# Fitting a minibinder to an acidic carrier domain

A surface that mixes exposed hydrocarbon with carboxylates poses an awkward problem: a binder has to cover the greasy part without stranding the charges away from water. The carrier domain-containing protein from Sellimonas intestinalis offered such a site, with valines, isoleucines and phenylalanines bordered by glutamates and aspartates. A 72-residue minibinder faced it with its first and third helices. Nothing here was tested at the bench, and all structures and effects on binding were computed.

Target: MSKNDICEKVMGILKQILDYNNGLIPTTYTEEFGERLSSIEFVTFIVEIESEFEIEIDDDDFELNNMDTVEKIANLVTRYLSEEASQ

Starting binder: MDEYLLWRIEQLLDLLKENGLDDVVEAFEALLKKAAENDEALQQIFKKAFRIAKGIIKAKRNKKKLFKKSHQ

The predicted pose of the binder on its target:
């Protein structure tokens, strides 16, 4: 699964949540979406990502600066999928 | 003080309180007072609150599945 495929899936999940709350959807994978999600929506977003990619993101990776763009989240997902393959 | 990080923490604590975890919220509020303006301490509080909130949301998804199984 390519990095771009992961970005597209992550953007799709984000878009669903932002459409529900009438938030502005980022136009690039590097655009910060920060406060467009409430904390509950952000938790929901992470849970949906974990379900989509069948991973469990460790709480040490829950730093806001690493999770504020689609690209950064896709990087995190890529790392977890690579670690899963190494097991 | 990182107001964005504090805003995120407070919303997570509201979710915890809504789910009956009042004693846990009181413990987090005490930790927030000790952390004051220490950004590293605030980030640790955020990570722990986020983990618990994730567990609540996952448990609600599993509760829906258990309702289906209990009717079989």
């Amino acid at each position: 699964m390519s990095k771009n495929d992961i970005c597209e899936k992550v953007m799709g999940i984000l878009k669903q949540i932002l459409d529900y709350n009438n938030g502005l959807i980022p136009t690039t994978y590097t655009e910060e979406f920060g406060e467009r999600l409430s904390s509950i929506e952000f938790v929901t977003f992470i849970v949906e990502i974990e379900s989509e990619f069948e991973i469990e993101i460790d709480d040490d990776d829950f730093e806001l600066n690493n999770m504020d763009t689609v690209e950064k989240i896709a990087n995190l997902v890529t790392r977890y999928l690579s670690e899963e393959a190494s097991q | 003080m990182d107001e964005y990080l504090l805003w995120r923490i407070e919303q997570l604590l509201d979710l915890l309180k809504e789910n009956g975890l009042d004693d846990v919220v009181e413990a987090f509020e005490a930790l927030l007072k000790k952390a004051a303006e220490n950004d590293e301490a605030l980030q640790q509080i955020f990570k722990k609150a986020f983990r618990i909130a994730k567990g609540i949301i996952k448990a609600k998804r599993n509760k829906k599945k258990l309702f289906k199984k209990s009717h079989q």

Every mutation was made in the binder, on the best version so far, called the working design.

1. The first mutant combined p.Ile57Val and p.Lys58Arg. Binder Ile57 had rested on target Val43 and Val47, while Lys58 touched Val47 and formed a salt bridge with Glu50. Predicted binding was about the same, and neither mutation was kept. The valine retained the old contacts and added target Thr44, and the arginine took over the lysine's role, so both swaps largely preserved the chemistry.

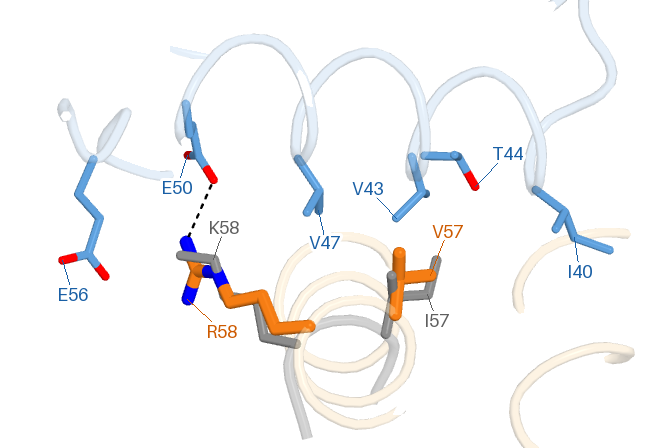
Mutations p.Ile57Val and p.Lys58Arg near target Val43, Val47 and Glu50, with old side chains gray, new ones orange and target residues blue. Each close-up shows one of several predicted models, with close polar atoms joined by dashes; the description keeps to bonds found in a majority of the models.

2. Next came p.Leu12Ile and p.Phe50Gly. Binder Leu12 had lain against target Ser39, and Phe50 among target Phe42, Val43, Ile46 and Phe62. This mutant was predicted to bind worse. The isoleucine only grazed Ser39, and the glycine only Phe62. Uncovering the hydrophobic patch was the likelier cost, though the mutations were not tried separately.

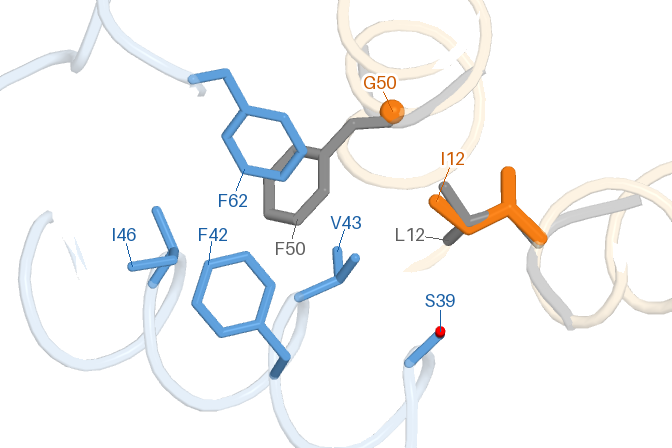
Mutations p.Phe50Gly and p.Leu12Ile with target Ser39, Phe42, Val43, Ile46 and Phe62.

3. Mutation p.Tyr4Lys replaced a ring touching target Glu35 and Leu64, and p.Lys58Phe replaced the lysine beside target Val47 and Glu50. Predicted binding was weaker. Binder Lys4 paired with Glu35 but left Leu64, while Phe58 hardly reached Val47 and could not pair with Glu50. The new salt bridge apparently did not repay these losses.

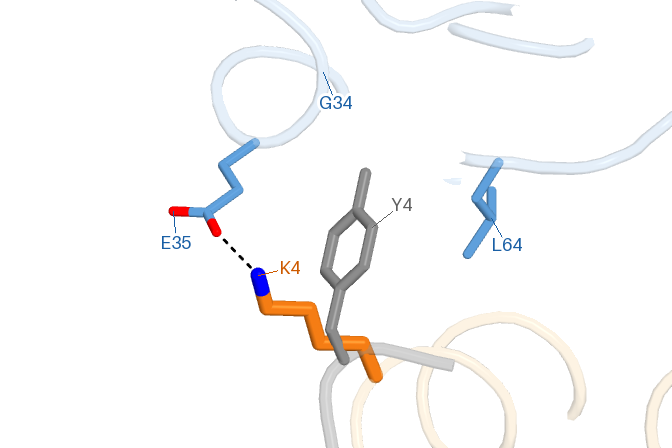
Mutation p.Tyr4Lys beside target Gly34, Glu35 and Leu64.

4. Polar side chains arrived with p.Leu12His and p.Phe46Asn, where binder Leu12 had met target Ser39 and Phe46 had covered target Phe62 and Leu64. The mutant ranked worse. His12 hydrogen-bonded to Ser39, but binder Arg8 lost its own contacts with that serine. Asn46 merely brushed Phe62, and a small amide was probably a poor cover for nonpolar surface.

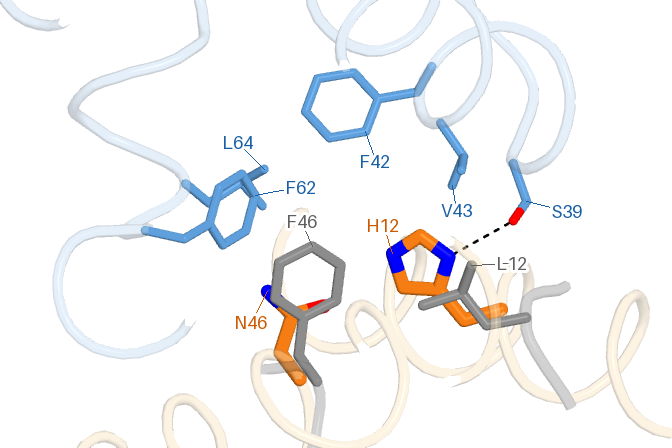
Mutations p.Leu12His and p.Phe46Asn with target Ser39, Phe62 and Leu64.

5. This mutant carried p.Leu15Trp, p.Lys47Arg and p.Arg51Leu. Binder Leu15 had touched target Ile40, and Arg51 target Asp59. Lys47 had lain along the target's loop at Phe62, bonding to the Asp60 backbone and pairing with Glu63. Predicted binding was stronger, and this became the working design. Trp15 and Leu51 kept their predecessors' partners, while Arg47 held Glu63 and bonded to the Phe62 backbone instead. The larger ring may have covered Ile40 better, but no single mutation could be credited.

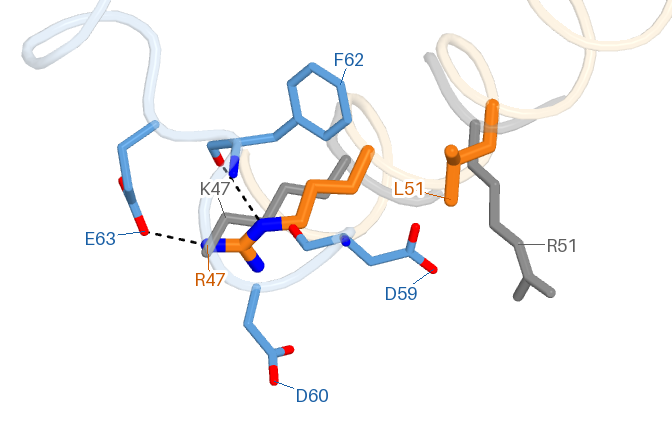
Mutations p.Lys47Arg and p.Arg51Leu with target Asp59, Asp60, Phe62 and Glu63.

6. Mutation p.Gln11Glu was paired with p.Ile57Val. Binder Gln11 had hydrogen-bonded to both the backbone and side chain of target Ser39, and Ile57 had sat on target Val43 and Val47. The mutant ranked about level, so the working design stood. Both replacements kept those contacts. Glutamate, like glutamine, can accept hydrogen bonds, which probably explained its fit.

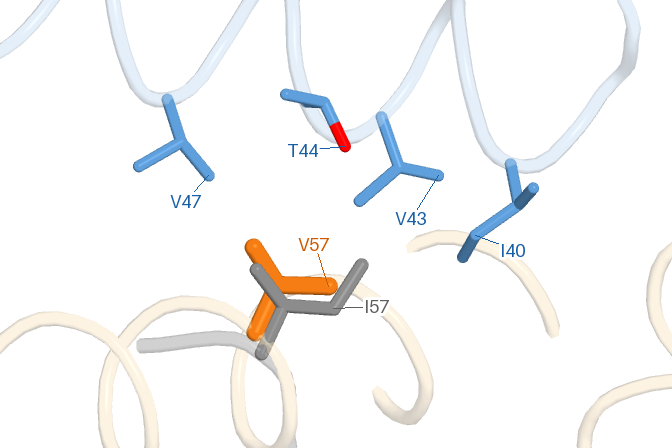
Mutation p.Ile57Val with target Ile40, Val43, Thr44 and Val47.

7. Here p.Lys54Arg and p.Phe67Glu joined p.Ile57Val. Binder Lys54 had paired with target Glu50 and, like Ile57, touched target Val43 and Val47; Phe67 had no steady partner. Predicted binding was essentially unchanged, and nothing was carried forward. Arg54 left the valines but kept Glu50 and reached target Asp59, Phe62 and the backbone of the target's Ile57, perhaps an even trade. Binder Val57 stayed on the valines, and Glu67 found no partner.

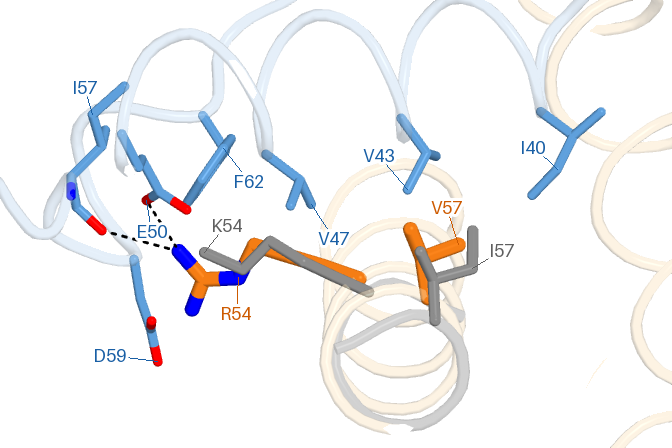
Mutations p.Lys54Arg and p.Ile57Val with target Val43, Val47, Glu50, Ile57, Asp59 and Phe62.

8. The same binder lysine, lying across target Val43 and Val47 toward Glu50, was changed by p.Lys54Gln, alongside p.Leu66Phe at a position without steady target contact. The mutant was predicted to bind far more weakly. Its placement on the target was too uncertain to read contacts from. Removing a positive charge beside Glu50 was a plausible cause, though Phe66 might also have disturbed the binder.

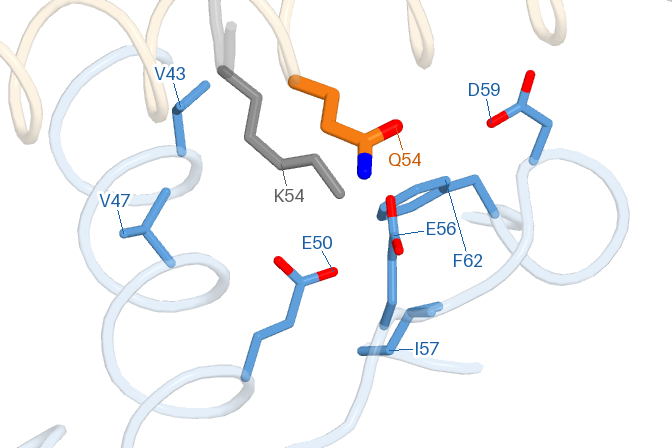
Mutation p.Lys54Gln, laid onto the earlier design's pose, near target Val43, Val47 and Glu50.

9. Mutations p.Gln11Glu and p.Lys54Arg were then combined, altering the binder's hydrogen-bond partner for target Ser39 and a salt-bridge partner for target Glu50. The ranking hardly moved, and the working design stayed. Glu11 preserved the serine bonds. Arg54 kept Glu50 and again exchanged the valines for Phe62 and the target's Ile57 backbone, suggesting that either basic residue could serve.

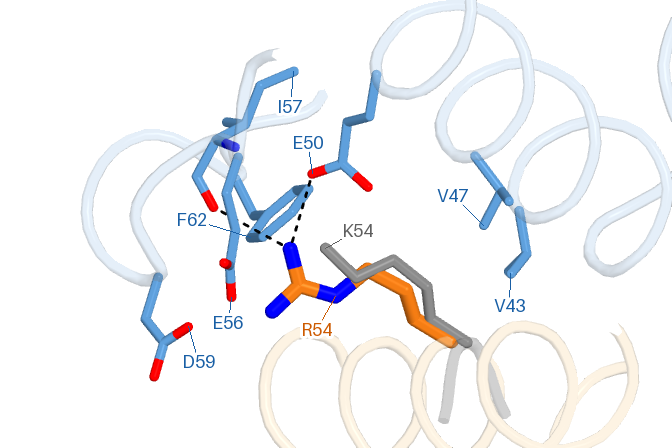
Mutation p.Lys54Arg with target Val43, Val47, Glu50, Ile57 and Phe62.

10. With p.Gln11Leu and p.Ile57Met, nonpolar side chains replaced the glutamine bonded to target Ser39 and the isoleucine on target Val43 and Val47. Predicted binding was much weaker. Binder Met57 kept both valines and added target Ile40, but Leu11 scarcely met Ser39, and binder Trp7 and Arg8 also lost contacts. Leucine's side chain cannot hydrogen-bond, which made it the stronger suspect.

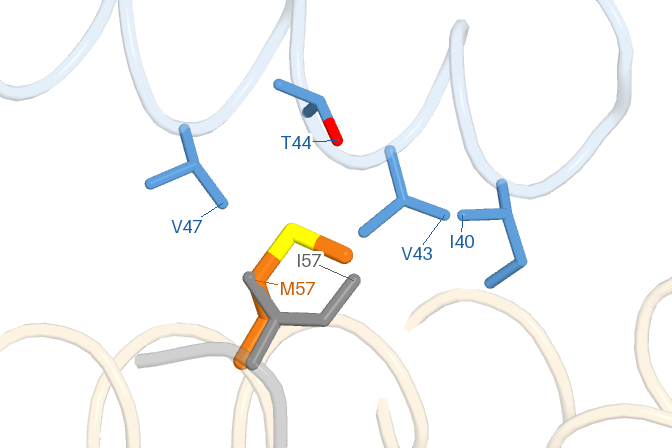
Mutation p.Ile57Met with target Ile40, Val43, Thr44 and Val47.

11. Mutations p.Phe50Ile and p.Leu51Phe shifted an aromatic ring one position along the binder's third helix. Phe50 had spanned target Phe42, Val43, Ile46 and Phe62, while Leu51 touched target Asp59. The result was predicted to bind worse. Ile50 lost Val43 and Ile46, and Phe51 gained no new partner. As with glycine, a smaller residue at 50 seemed to leave the patch underfilled.

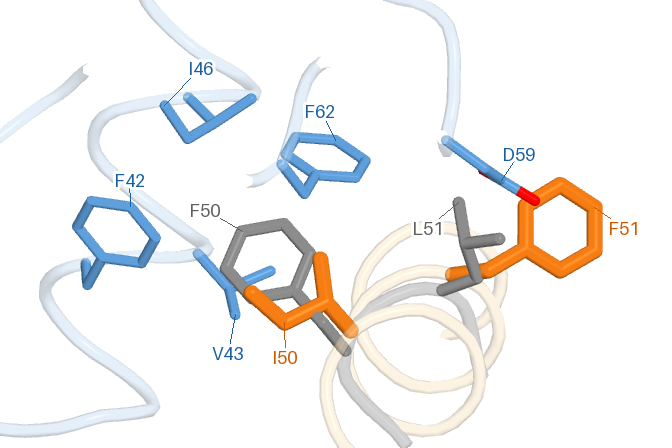
Mutations p.Phe50Ile and p.Leu51Phe with target Phe42, Val43, Ile46, Asp59 and Phe62.

12. Mutation p.Leu51Gly removed the side chain touching target Asp59, and p.Lys54Arg replaced the lysine on target Val43, Val47 and Glu50. This pair was predicted to bind more tightly and became the working design. Binder Gly51 made only glancing contact, while Arg54 engaged target Val47, Phe62, Glu50 and the Ile57 backbone. Binder Phe50 also reached target Met67, although Lys58 lost its bridge to Glu50. Since Arg54 had brought no gain in earlier mutants, the glycine may have helped by making room for it.

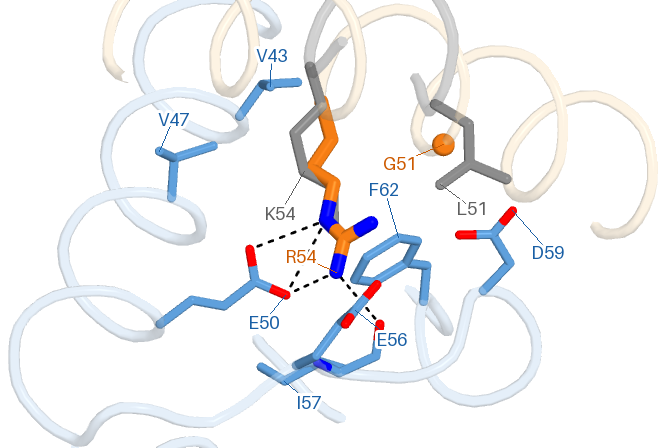
Mutations p.Lys54Arg and p.Leu51Gly with target Val47, Glu50, Ile57, Asp59 and Phe62.

13. The next mutant brought together p.Gln11Met, p.Leu12Phe and p.Phe46Leu. Binder Gln11 had bonded to target Ser39, Leu12 had leaned on it, and Phe46 had touched target Leu64 and Met67. It ranked far worse. Phe12 spread onto target Ile40 and Val43, but Met11 touched only Ser38, and Leu46 lost Met67. The missing serine bonds echoed the Leu11 mutant and were a likely cause, though the other mutations may have contributed.

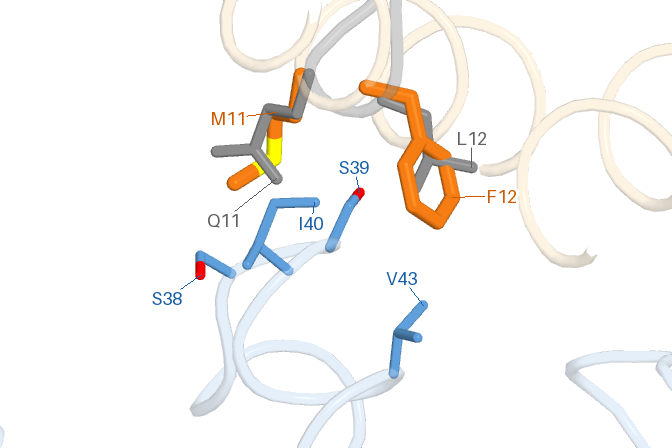
Mutations p.Leu12Phe and p.Gln11Met with target Ser38, Ser39, Ile40 and Val43.

14. Mutations p.Gln43Leu and p.Arg47Val both faced target Glu63. Binder Gln43 had touched it, and Arg47 had paired with it while lying along target Asp60 and Phe62. Predicted binding was weaker. Leu43 had no steady contact, and Val47 met only target Asp59. Hydrocarbon was probably a poor match for this acidic stretch, where it could offer no salt bridge.

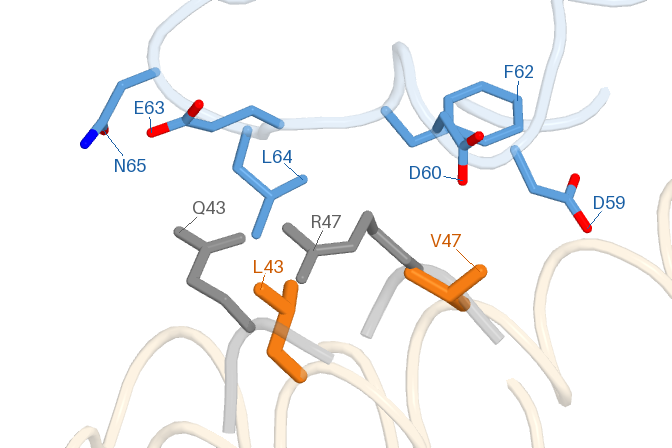
Mutations p.Arg47Val and p.Gln43Leu with target Asp59, Asp60, Phe62 and Glu63.

15. This mutant combined p.Glu37Lys, p.Gln43Lys and p.Ile57Val. Binder Glu37 lay in a loop without steady target contact, Gln43 touched target Glu63, and Ile57 sat on target Val43 and Val47. It was predicted to bind about as well and was not kept. Lys37 found no partner, Lys43 only skimmed Glu63, and Val57 held its usual place. Extra positive charge without a close partner seemed to add little.

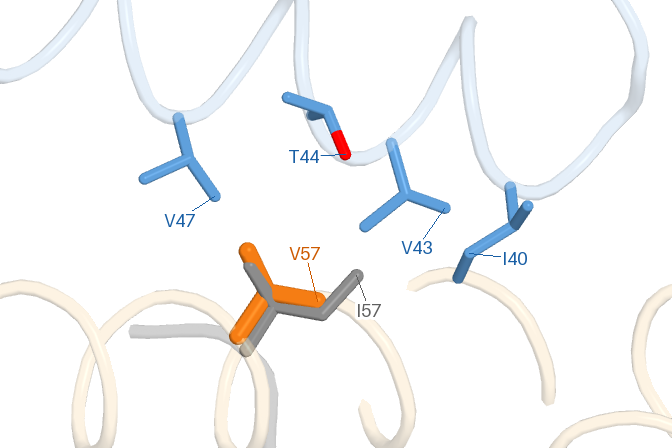
Mutation p.Ile57Val beside target Val43 and Val47.

16. Mutation p.Gln43Lys, at the contact with target Glu63, returned with p.Lys63Gly, at a binder position with no steady partner. Predicted binding stayed much the same, as did the working design. This time Lys43 did form a salt bridge with Glu63, while Gly63 remained unengaged. Binder Arg47 already paired with that glutamate, so another cation may have been redundant.

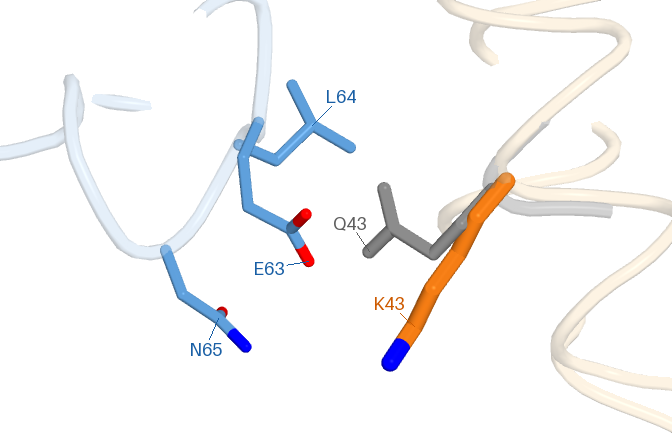
Mutation p.Gln43Lys with target Glu63, Leu64 and Asn65.

17. In the binder's first helix came p.Tyr4Thr and p.Arg8Leu. Tyr4 had touched target Glu35 and Leu64 and bonded to the Gly34 backbone. Arg8 had bonded to the backbone of target Gly34, Leu37 and Ser38, besides contacting Ser39, Phe42 and Leu64. The mutant was predicted to bind more weakly. Thr4 kept only Leu64, and Leu8 only Ser39 and Leu64, while binder Gln11 lost its bond to the serine side chain. Arginine can donate hydrogen bonds to several backbone carbonyls at once, and losing that network probably hurt.

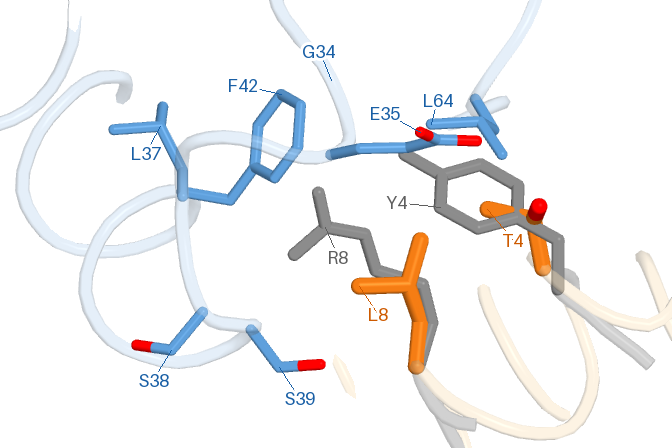
Mutations p.Arg8Leu and p.Tyr4Thr with target Gly34, Glu35, Leu37, Ser38, Ser39 and Leu64.

18. Mutation p.Trp7Phe shrank the ring lying on target Glu35, and p.Gln11Glu again altered the residue bonded to target Ser39. The mutant ranked better and became the working design. Binder Phe7 had no steady contact, and Glu11 kept the serine bonds. Farther away, binder Arg47 gained a bond to the target's Asp60 backbone and Arg54 a bridge to target Glu56, while Tyr4 and Arg8 lost some contacts. Glu11 had brought no gain before, and the contacts did not clearly explain this one.

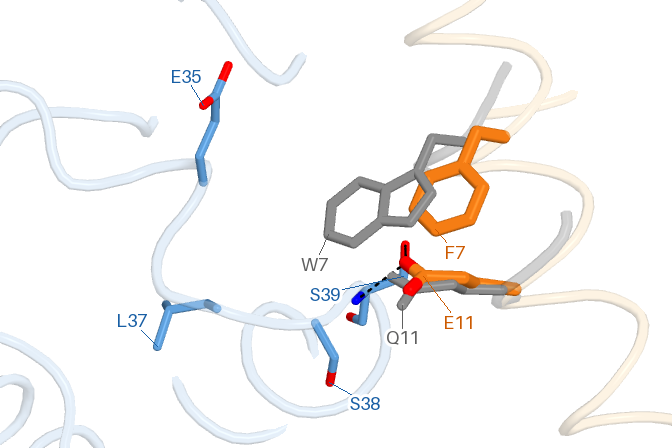
Mutations p.Gln11Glu and p.Trp7Phe with target Glu35, Leu37, Ser38 and Ser39.

19. Mutation p.Met1Ser, at the binder's unengaged tip, accompanied p.Lys58Arg, whose lysine by now only brushed target Val47, Glu50 and Glu56. Predicted binding was stronger, and both were kept. Ser1 made no steady contact, but Arg58 settled against Val47 and paired with both glutamates, while binder Arg54 switched from target Glu56 to Asp59. Arginine had given no gain in the first mutant, where Lys58 already held Glu50; here it plausibly restored a lapsed interaction.

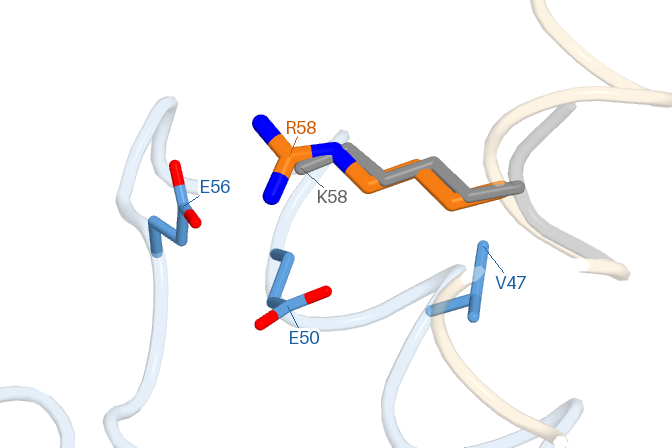
Mutation p.Lys58Arg with target Val47, Glu50 and Glu56.

That last mutant was the best overall, ranking far better than the start with a confidently predicted interface. It carried p.Met1Ser, p.Trp7Phe, p.Gln11Glu, p.Leu15Trp, p.Lys47Arg, p.Arg51Gly, p.Lys54Arg and p.Lys58Arg.

Final binder: SDEYLLFRIEELLDWLKENGLDDVVEAFEALLKKAAENDEALQQIFRKAFGIARGIIRAKRNKKKLFKKSHQ

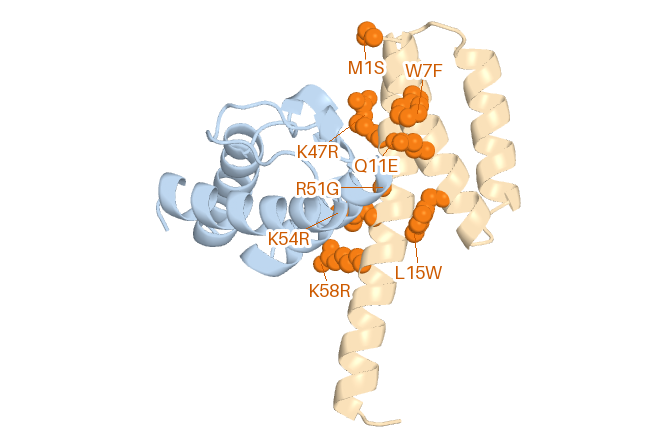
The final complex, with the target pale blue, the binder pale orange and side chains that differ from the start as orange spheres.

For this target, the predictions favored a hydrophobic center with polar anchors around it. At the center, binder Phe50 covered target Phe42, Val43, Ile46, Phe62 and Met67. It was flanked by Phe46 on target Leu64, Trp15 on target Ile40, and isoleucine or valine at 57 on target Val43 and Val47. In the first helix, the favored residues were Arg8 for the target backbone at Gly34 and Leu37, and a hydrogen-bond acceptor at 11, glutamate or glutamine, for target Ser39, with Leu12 alongside. The acidic rim was best met by long basic side chains: binder Arg47 for Glu63, Arg54 for Glu50 and Asp59, and Arg58 for Glu50 and Glu56, with no side chain needed at 51.

Because mutations came in groups, the cautions were inferences too. The predictions argued against shrinking binder Phe46 or Phe50, replacing Leu12, and removing the positive charge at 8, 47, 54 or 58. Hydrocarbon at binder position 11 was especially suspect, since both mutants carrying it were predicted to bind far worse.